Student: The target is the bacterial serine-protein kinase RsbW: MKDEIIVPAIFENLSVIAEFLQEKIKQEHLASRKAWELLLVTDEICSHIIQFRKYDKTIDKLKIIWKAFPDMVEIIIETNGIPFNPLELNSPEDKKEEEEESLGGMGIHLVKKMVDEIKYIRTNNSNILRLKKYRRSVRNKYDK

The starting binder is a nanobody, numbered sequentially rather than by an antibody scheme: EVQLVESGGGLVQAGGSLRLSCVASGIPIRHLRLAWYRQPPGNERDWVATILLGMTDYADSVKGRFTVSRDNAKNTLYLQMNSLEPEDTATYYCWDRYRNIWGQGTLVTVSS

Computed backbone of the complex, before any changes:
Amino acid sequence: MKDEIIVPAIFENLSVIAEFLQEKIKQEHLASRKAWELLLVTDEICSHIIQFRKYDKTIDKLKIIWKAFPDMVEIIIETNGIPFNPLELNSPEDKKEEEEESLGGMGIHLVKKMVDEIKYIRTNNSNILRLKKYRRSVRNKYDK
Amino acid sequence: EVQLVESGGGLVQAGGSLRLSCVASGIPIRHLRLAWYRQPPGNERDWVATILLGMTDYADSVKGRFTVSRDNAKNTLYLQMNSLEPEDTATYYCWDRYRNIWGQGTLVTVSS
């Protein structure tokens, strides 16, 4: 019945997050591609937060909040620790030149293209990421 | 800790088939995010295939010929390679993206 979970920030719990989101997404009847994109983006972002624990051990938990609205769904990822935007790369020059990496070597910048809106907020000693995905595309196949 | 071990490589004639295995140890495979890469002789590693959260994707050069799959009960990732070409000759690696762990590789040689 809860629209949120809190899990320890370890790689094993990415499966728990994915299962939680799969159950929520199933209730919303989203297209399979949109559902997969939400799961992938969340998985990638949470993995970056977990990887960042090598620099900040005070990160110990991930809170995932699901919200559904008539026209869109929203996922909120909240974690503690020092200010850290998981959307940013630490060494951008060399990694940005690795542009032909597709799904197999996907970087966080490629994953950002899979949601309609994504914003980072730092407040109340928490790092908060808000992901939005609209249920219906406004423009399909415009860049043929 | 987490280890990945590839097997199933060998010598095969062009047009033939081969199935590679990547056995994970130290953690159930469902907690890993795995992909196949290959390194042709004298070249850099190239992405081959990914299975991620129930969906698969492939490099254009192998699409339609290669199939990636996963067996959670056997803790194993597979790469089925059909219609092999000499250009597929490479050492094949499996890779966990989040821990940045590679296997030791398995050599595939495709002769004409």

Where does it sit?

Tutor: On a mostly helical surface. The nanobody's CDR1 loop meets target Glu12, Ser15 and Asp43, while CDR2 lies against a hydrophobic patch of Trp36, Leu39 and Leu40. CDR3 reaches Phe11, Leu14 and the acidic pair Asp43 and Glu44. All structures and binding effects here are computed, and none has been tested experimentally. Each round is compared with the parent sequence, the best design up to that point.

Student: What happens with Y98S, in CDR3?

Tutor: Binder Tyr98 rests against target Phe11, Leu14, Asp43 and Ser47. It hydrogen bonds to Asp43 and Glu44, and through its backbone to Gln51. Serine is predicted to diminish binding sharply, and the model finds no reliable placement for the nanobody. Serine keeps a hydroxyl, but probably cannot fill the ring's space or reach the acids.

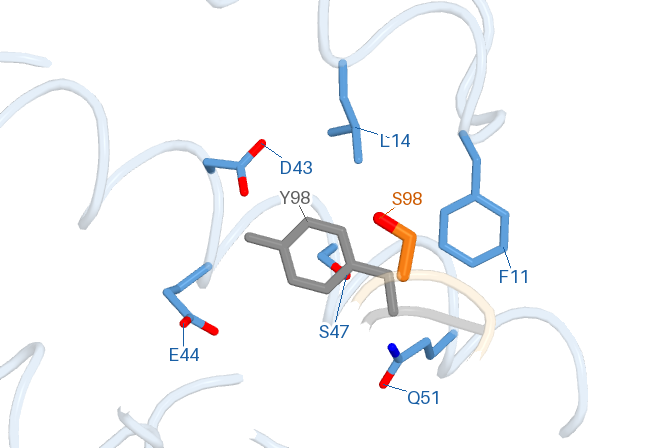
Y98S near target Phe11, Leu14, Asp43 and Glu44, with the old side chain in gray, the new in orange and target residues in blue. Throughout, dashed lines are the polar contacts of just the one model drawn; the text counts only contacts that most of the models share.

Student: And R99N, next door?

Tutor: Binder Arg99 lies against the ring of target Phe11. A steep drop in binding is predicted, with the binding mode left uncertain. Arginine's long chain and flat tip can cover an aromatic ring, and the short, polar asparagine likely offers too little surface.

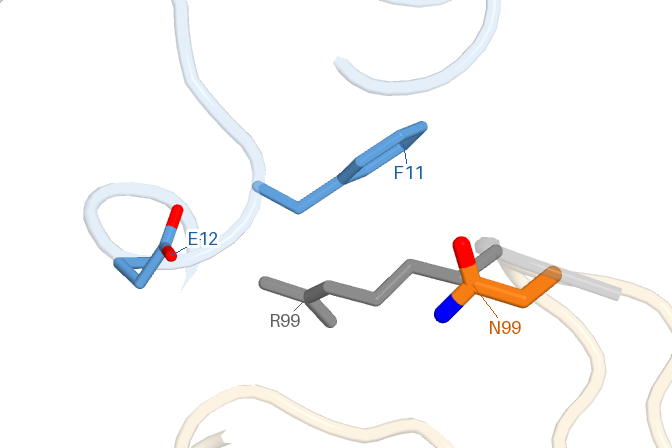
R99N beside target Phe11 and Glu12.

Student: What about R99D, which reverses the charge?

Tutor: This replaces the same contact with target Phe11, and it too is predicted to diminish binding greatly. No dependable complex emerges. Aspartate may be repelled by target Glu12, but neutral asparagine also fares badly, so lost packing is the simpler inference.

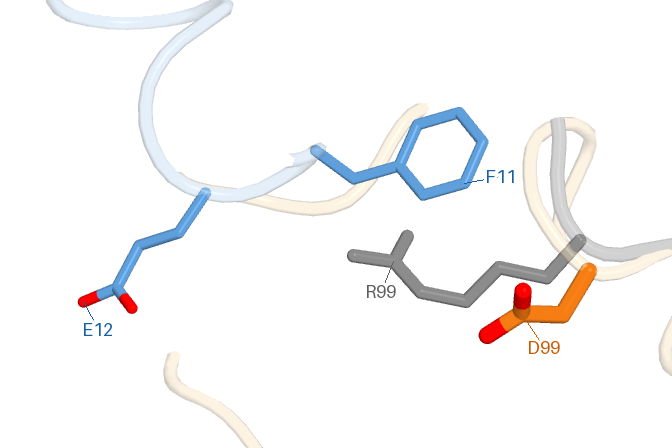
R99D beside target Phe11 and Glu12.

Student: How does T50V in CDR2 fare?

Tutor: Binder Thr50 only grazes target Leu103 and Gly104. Predicted binding is essentially unchanged, so the parent sequence stays. Valine, with a methyl in place of the hydroxyl, leans on target Trp36, and binder Arg99 gains a salt bridge to Glu12. However, binder His31 loses its hold on Glu12, and binder Leu53 leaves Leu40. The gains and losses may cancel.

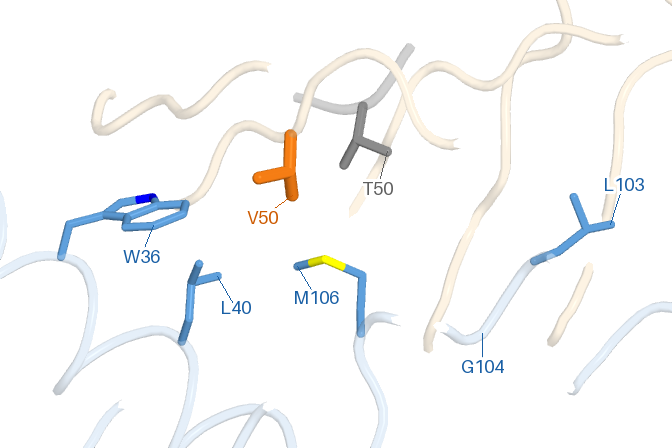
T50V among target Trp36, Leu40, Leu103 and Gly104.

Student: What does R97L do in CDR3?

Tutor: Binder Arg97 forms a salt bridge with target Glu44 and a hydrogen bond to the backbone of Met106. Leucine is expected to diminish binding, and its contacts cannot be read with confidence. It can make neither polar interaction, which plausibly leaves Glu44 short of a partner.

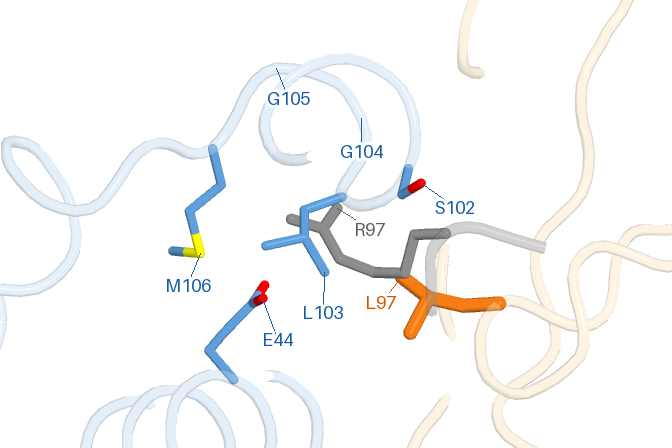
R97L near target Glu44, Gly104 and Met106.

Student: Suppose G54S and D57N go into CDR2 together.

Tutor: Binder Gly54 has no lasting contact with the target, while Asp57 touches target Leu103. The pair is predicted to diminish binding and gives no trustworthy pose. Serine restricts a flexible backbone and asparagine removes a charge, but this round cannot separate their effects.

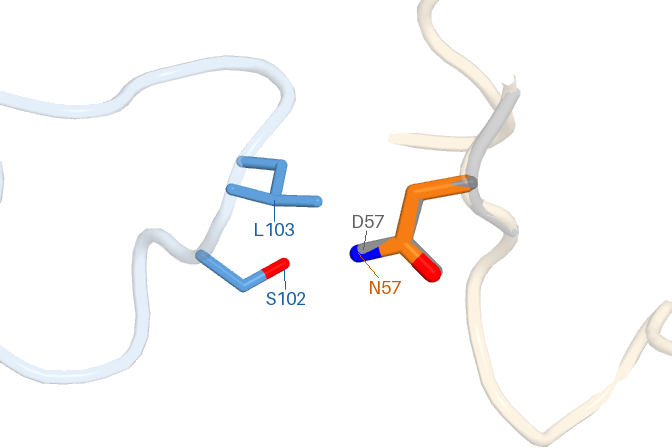
D57N near target Ser102 and Leu103, with the variant overlaid on the parent's pose.

Student: And D57S combined with Y98F?

Tutor: Binder Asp57 again starts against target Leu103, and Tyr98 spans Phe11, Leu14 and the acidic pair. The prediction is diminished binding, with the nanobody's position unresolved. Phenylalanine keeps the ring but lacks the hydroxyl that can bond to the acids. That could matter, though D57S may also contribute.

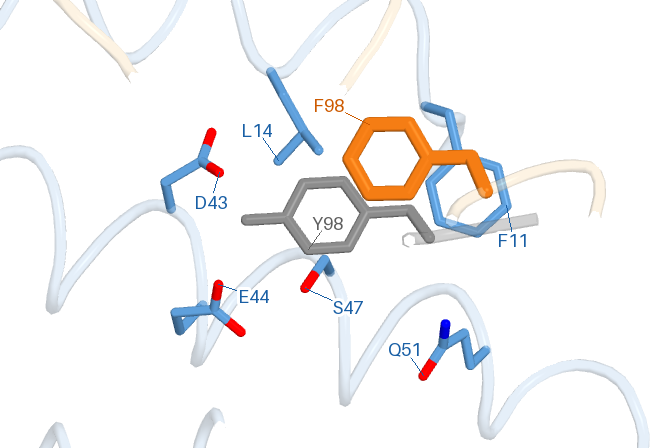
Y98F among target Phe11, Leu14, Asp43 and Glu44.

Student: What if the mutation is R99M?

Tutor: Methionine takes over from the arginine lying on target Phe11. It is predicted to diminish binding, though less severely than asparagine or aspartate, and the pose is again uncertain. A long nonpolar chain may preserve some packing while lacking arginine's flat end.

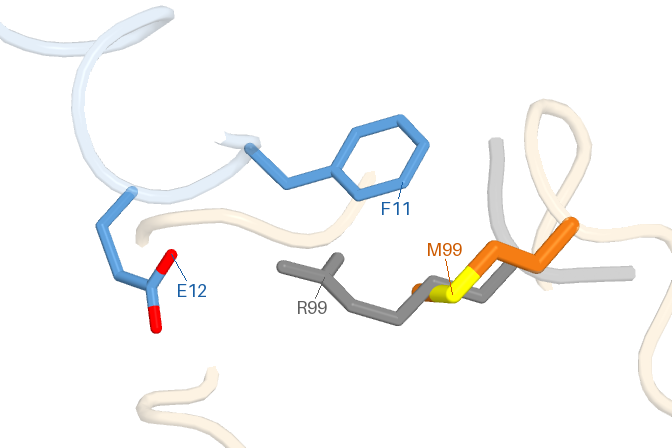
R99M beside target Phe11 and Glu12.

Student: How about D57N with R99Y?

Tutor: The old contacts are binder Asp57 with target Leu103, and Arg99 with target Phe11. Together these mutations are predicted to boost binding, and both enter the parent sequence.

The nanobody shifts. Its Asn57 now meets target Trp36, and Tyr99 lies on Phe11. Binder Arg33 adds a salt bridge to Glu44, and both it and binder Leu52 press against Asp43. Meanwhile binder Arg30 loses its backbone bond to Ser15, and binder Leu53 leaves Leu39 and Leu40. A broad, flat side chain suiting Phe11 would fit every variant at 99, but neither mutation is isolated, so the credit belongs to the pair.

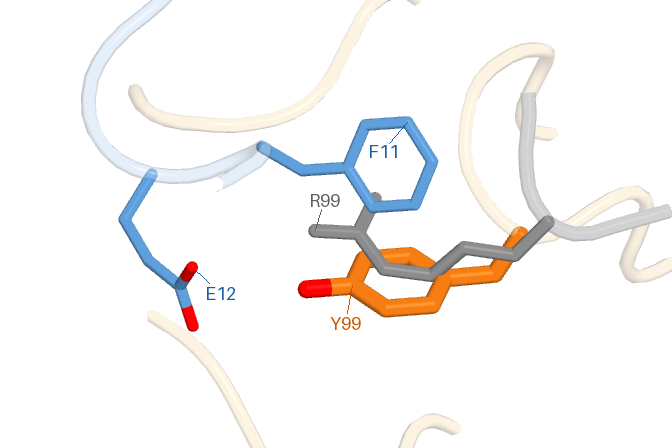
R99Y beside target Phe11 and Glu12.

Student: What does R97L do in this new setting?

Tutor: Binder Arg97 still has its salt bridge to target Glu44, though no longer the bond to Met106. This time leucine is predicted to diminish binding heavily, and no convincing arrangement is found. That points to the charge pairing as an important part of arginine's role.

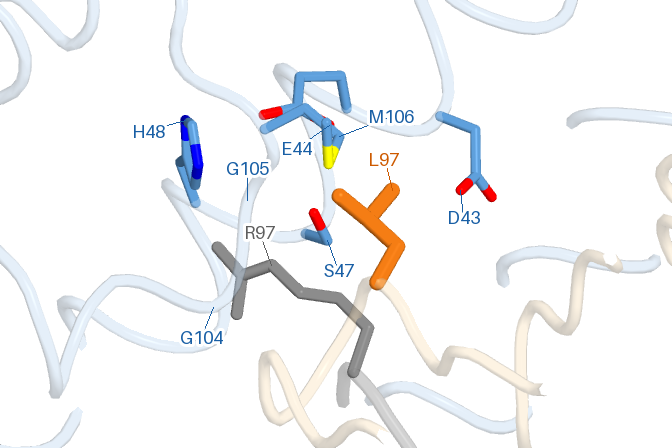
R97L near target Asp43, Glu44, His48 and Met106.

Student: And Y98S on this parent sequence?

Tutor: Binder Tyr98 now lies against target Phe11, Leu14, Asp43 and Ser47, and hydrogen bonds to Asp43. The mutation is again predicted to diminish binding, less drastically than before. Serine retains only the Phe11 contact, and binder Met55 loses touch with target Leu39. The rest of the shifted interface may cushion the loss, but serine seems too small here in either setting.

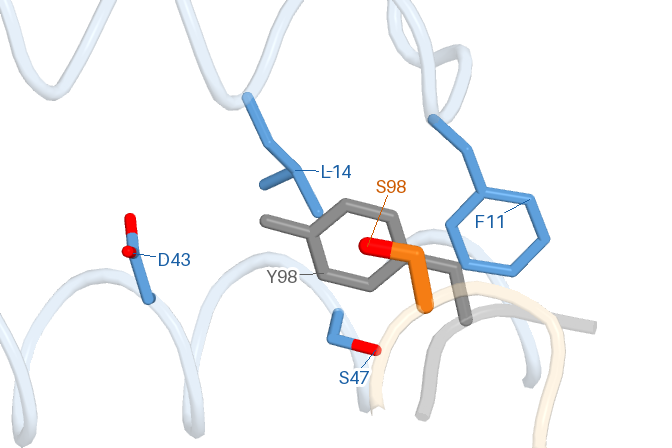
Y98S among target Phe11, Leu14, Asp43 and Ser47.

Student: What about R97Y?

Tutor: It replaces the binder arginine paired with target Glu44. Binding is expected to diminish markedly, and the model cannot place the nanobody reliably. Tyrosine is large and can donate a hydrogen bond, but like leucine it is uncharged. Size and polarity apparently do not substitute for a positive charge.

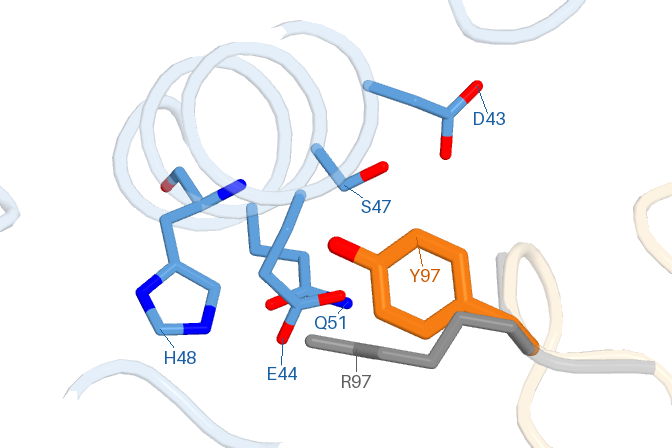
R97Y near target Asp43, Glu44 and His48, with the variant overlaid on the parent's pose.

Student: How does G54S do by itself?

Tutor: Binder Gly54 still makes no consistent contact with the target. Serine is predicted to boost binding and is carried forward. It only brushes target Gln22, which hardly explains the gain; it might steady the loop. Its earlier pairing with D57N, when position 99 was arginine, went the other way, so the surrounding sequence appears to matter.

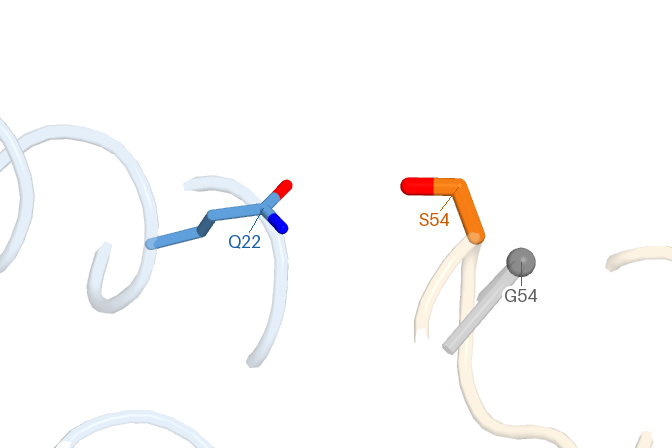
G54S beside target Gln22.

Student: And L53G, right beside it?

Tutor: In the current pose, binder Leu53 rests on target Ala18, Glu19 and Gln22. Removing its side chain is predicted to boost binding, so Gly53 joins the parent sequence.

Glycine only skims Ala18 and Gln22, but binder Ser54 now hydrogen bonds to Gln22 through its backbone. Binder Trp47 also reaches target Lys144, while binder His31 loses its bond to Ser15. Leucine may have been a poor match for this largely polar spot, and glycine's small size and flexibility may let the loop settle closer.

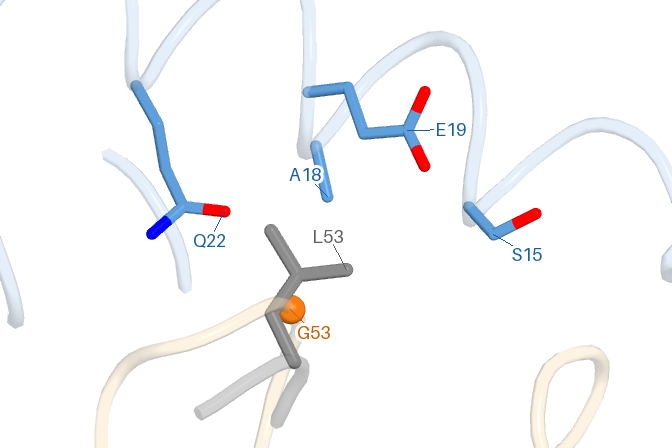
L53G near target Ser15, Ala18, Glu19 and Gln22.

Student: What happens with R33K in CDR1?

Tutor: Binder Arg33 contacts target Leu40 and Asp43, and forms salt bridges with Asp43 and Glu44. Lysine leaves predicted binding about level, so arginine stays. The salt bridges survive, though the Leu40 contact goes. Elsewhere, binder Arg97 picks up target Glu101 and binder Trp47 loses Lys144. Either long, positive side chain seems able to serve the acids.

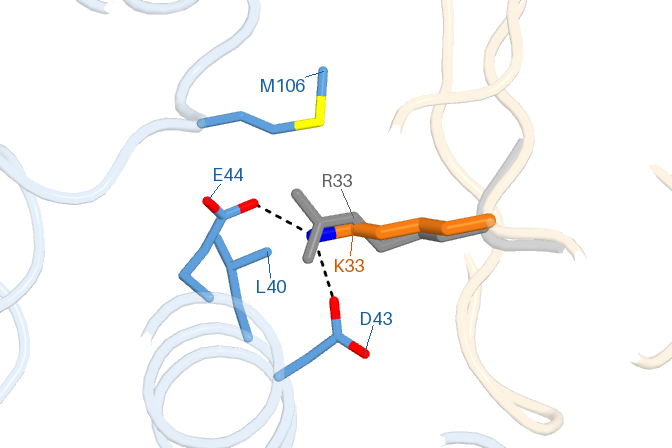
R33K among target Leu40, Asp43, Glu44 and Met106.

Student: And G53P together with N57S?

Tutor: Binder Gly53 lightly touches target Ala18 and Gln22, and Asn57 lies against Trp36. The combination is predicted to diminish binding severely, leaving no credible pose. Proline could lock the loop into an unsuitable shape, or serine could be too short to cover Trp36. Either or both may be responsible.

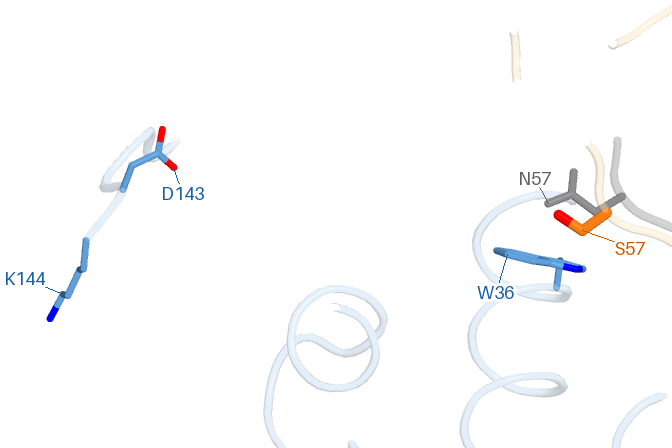
N57S near target Trp36, Asp143 and Lys144.

Student: Which design comes out best overall?

Tutor: The one carrying L53G, G54S, D57N and R99Y. It has a confidently modeled interface and is predicted to bind far better than the start.

Its sequence is: EVQLVESGGGLVQAGGSLRLSCVASGIPIRHLRLAWYRQPPGNERDWVATILGSMTNYADSVKGRFTVSRDNAKNTLYLQMNSLEPEDTATYYCWDRYYNIWGQGTLVTVSS

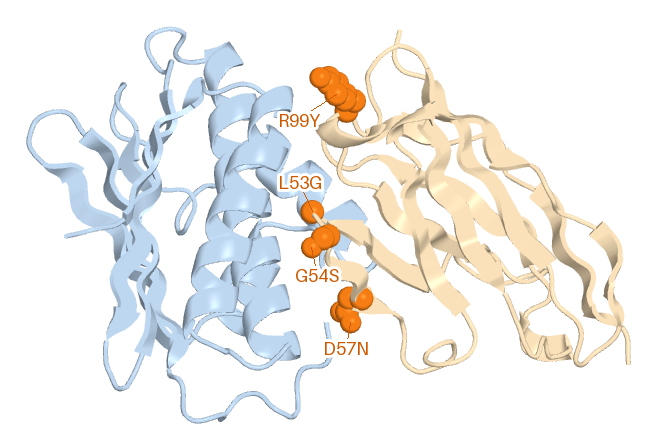
The final complex, with the target in pale blue, the binder in pale orange and the side chains that differ from the start as orange spheres.

Student: So what does this target want from a binder?

Tutor: The predictions favor positive charge facing target Asp43 and Glu44. Binder position 33 accepts arginine or lysine. At 97 they favor arginine, which in the final design pairs with target Glu44 and Glu97.

They also favor broad side chains around target Phe11. Binder Tyr98 covers Phe11 and Leu14 while bonding to Asp43. Tyr99 adds another ring, although its support comes only in combination with Asn57.

In CDR2, binder Leu52 and Met55 cover the hydrophobic patch around target Trp36 and Leu39, with Thr50 and Asn57 also against Trp36. That role is inferred from the modeled contacts, since positions 52 and 55 are never varied. Near target Gln22, the predictions favor a small, flexible residue at 53 and a hydrogen-bonding serine at 54.

They argue against uncharged replacements at 97, shrinking Tyr98, short polar residues or methionine at 99, and combining Pro53 with Ser57.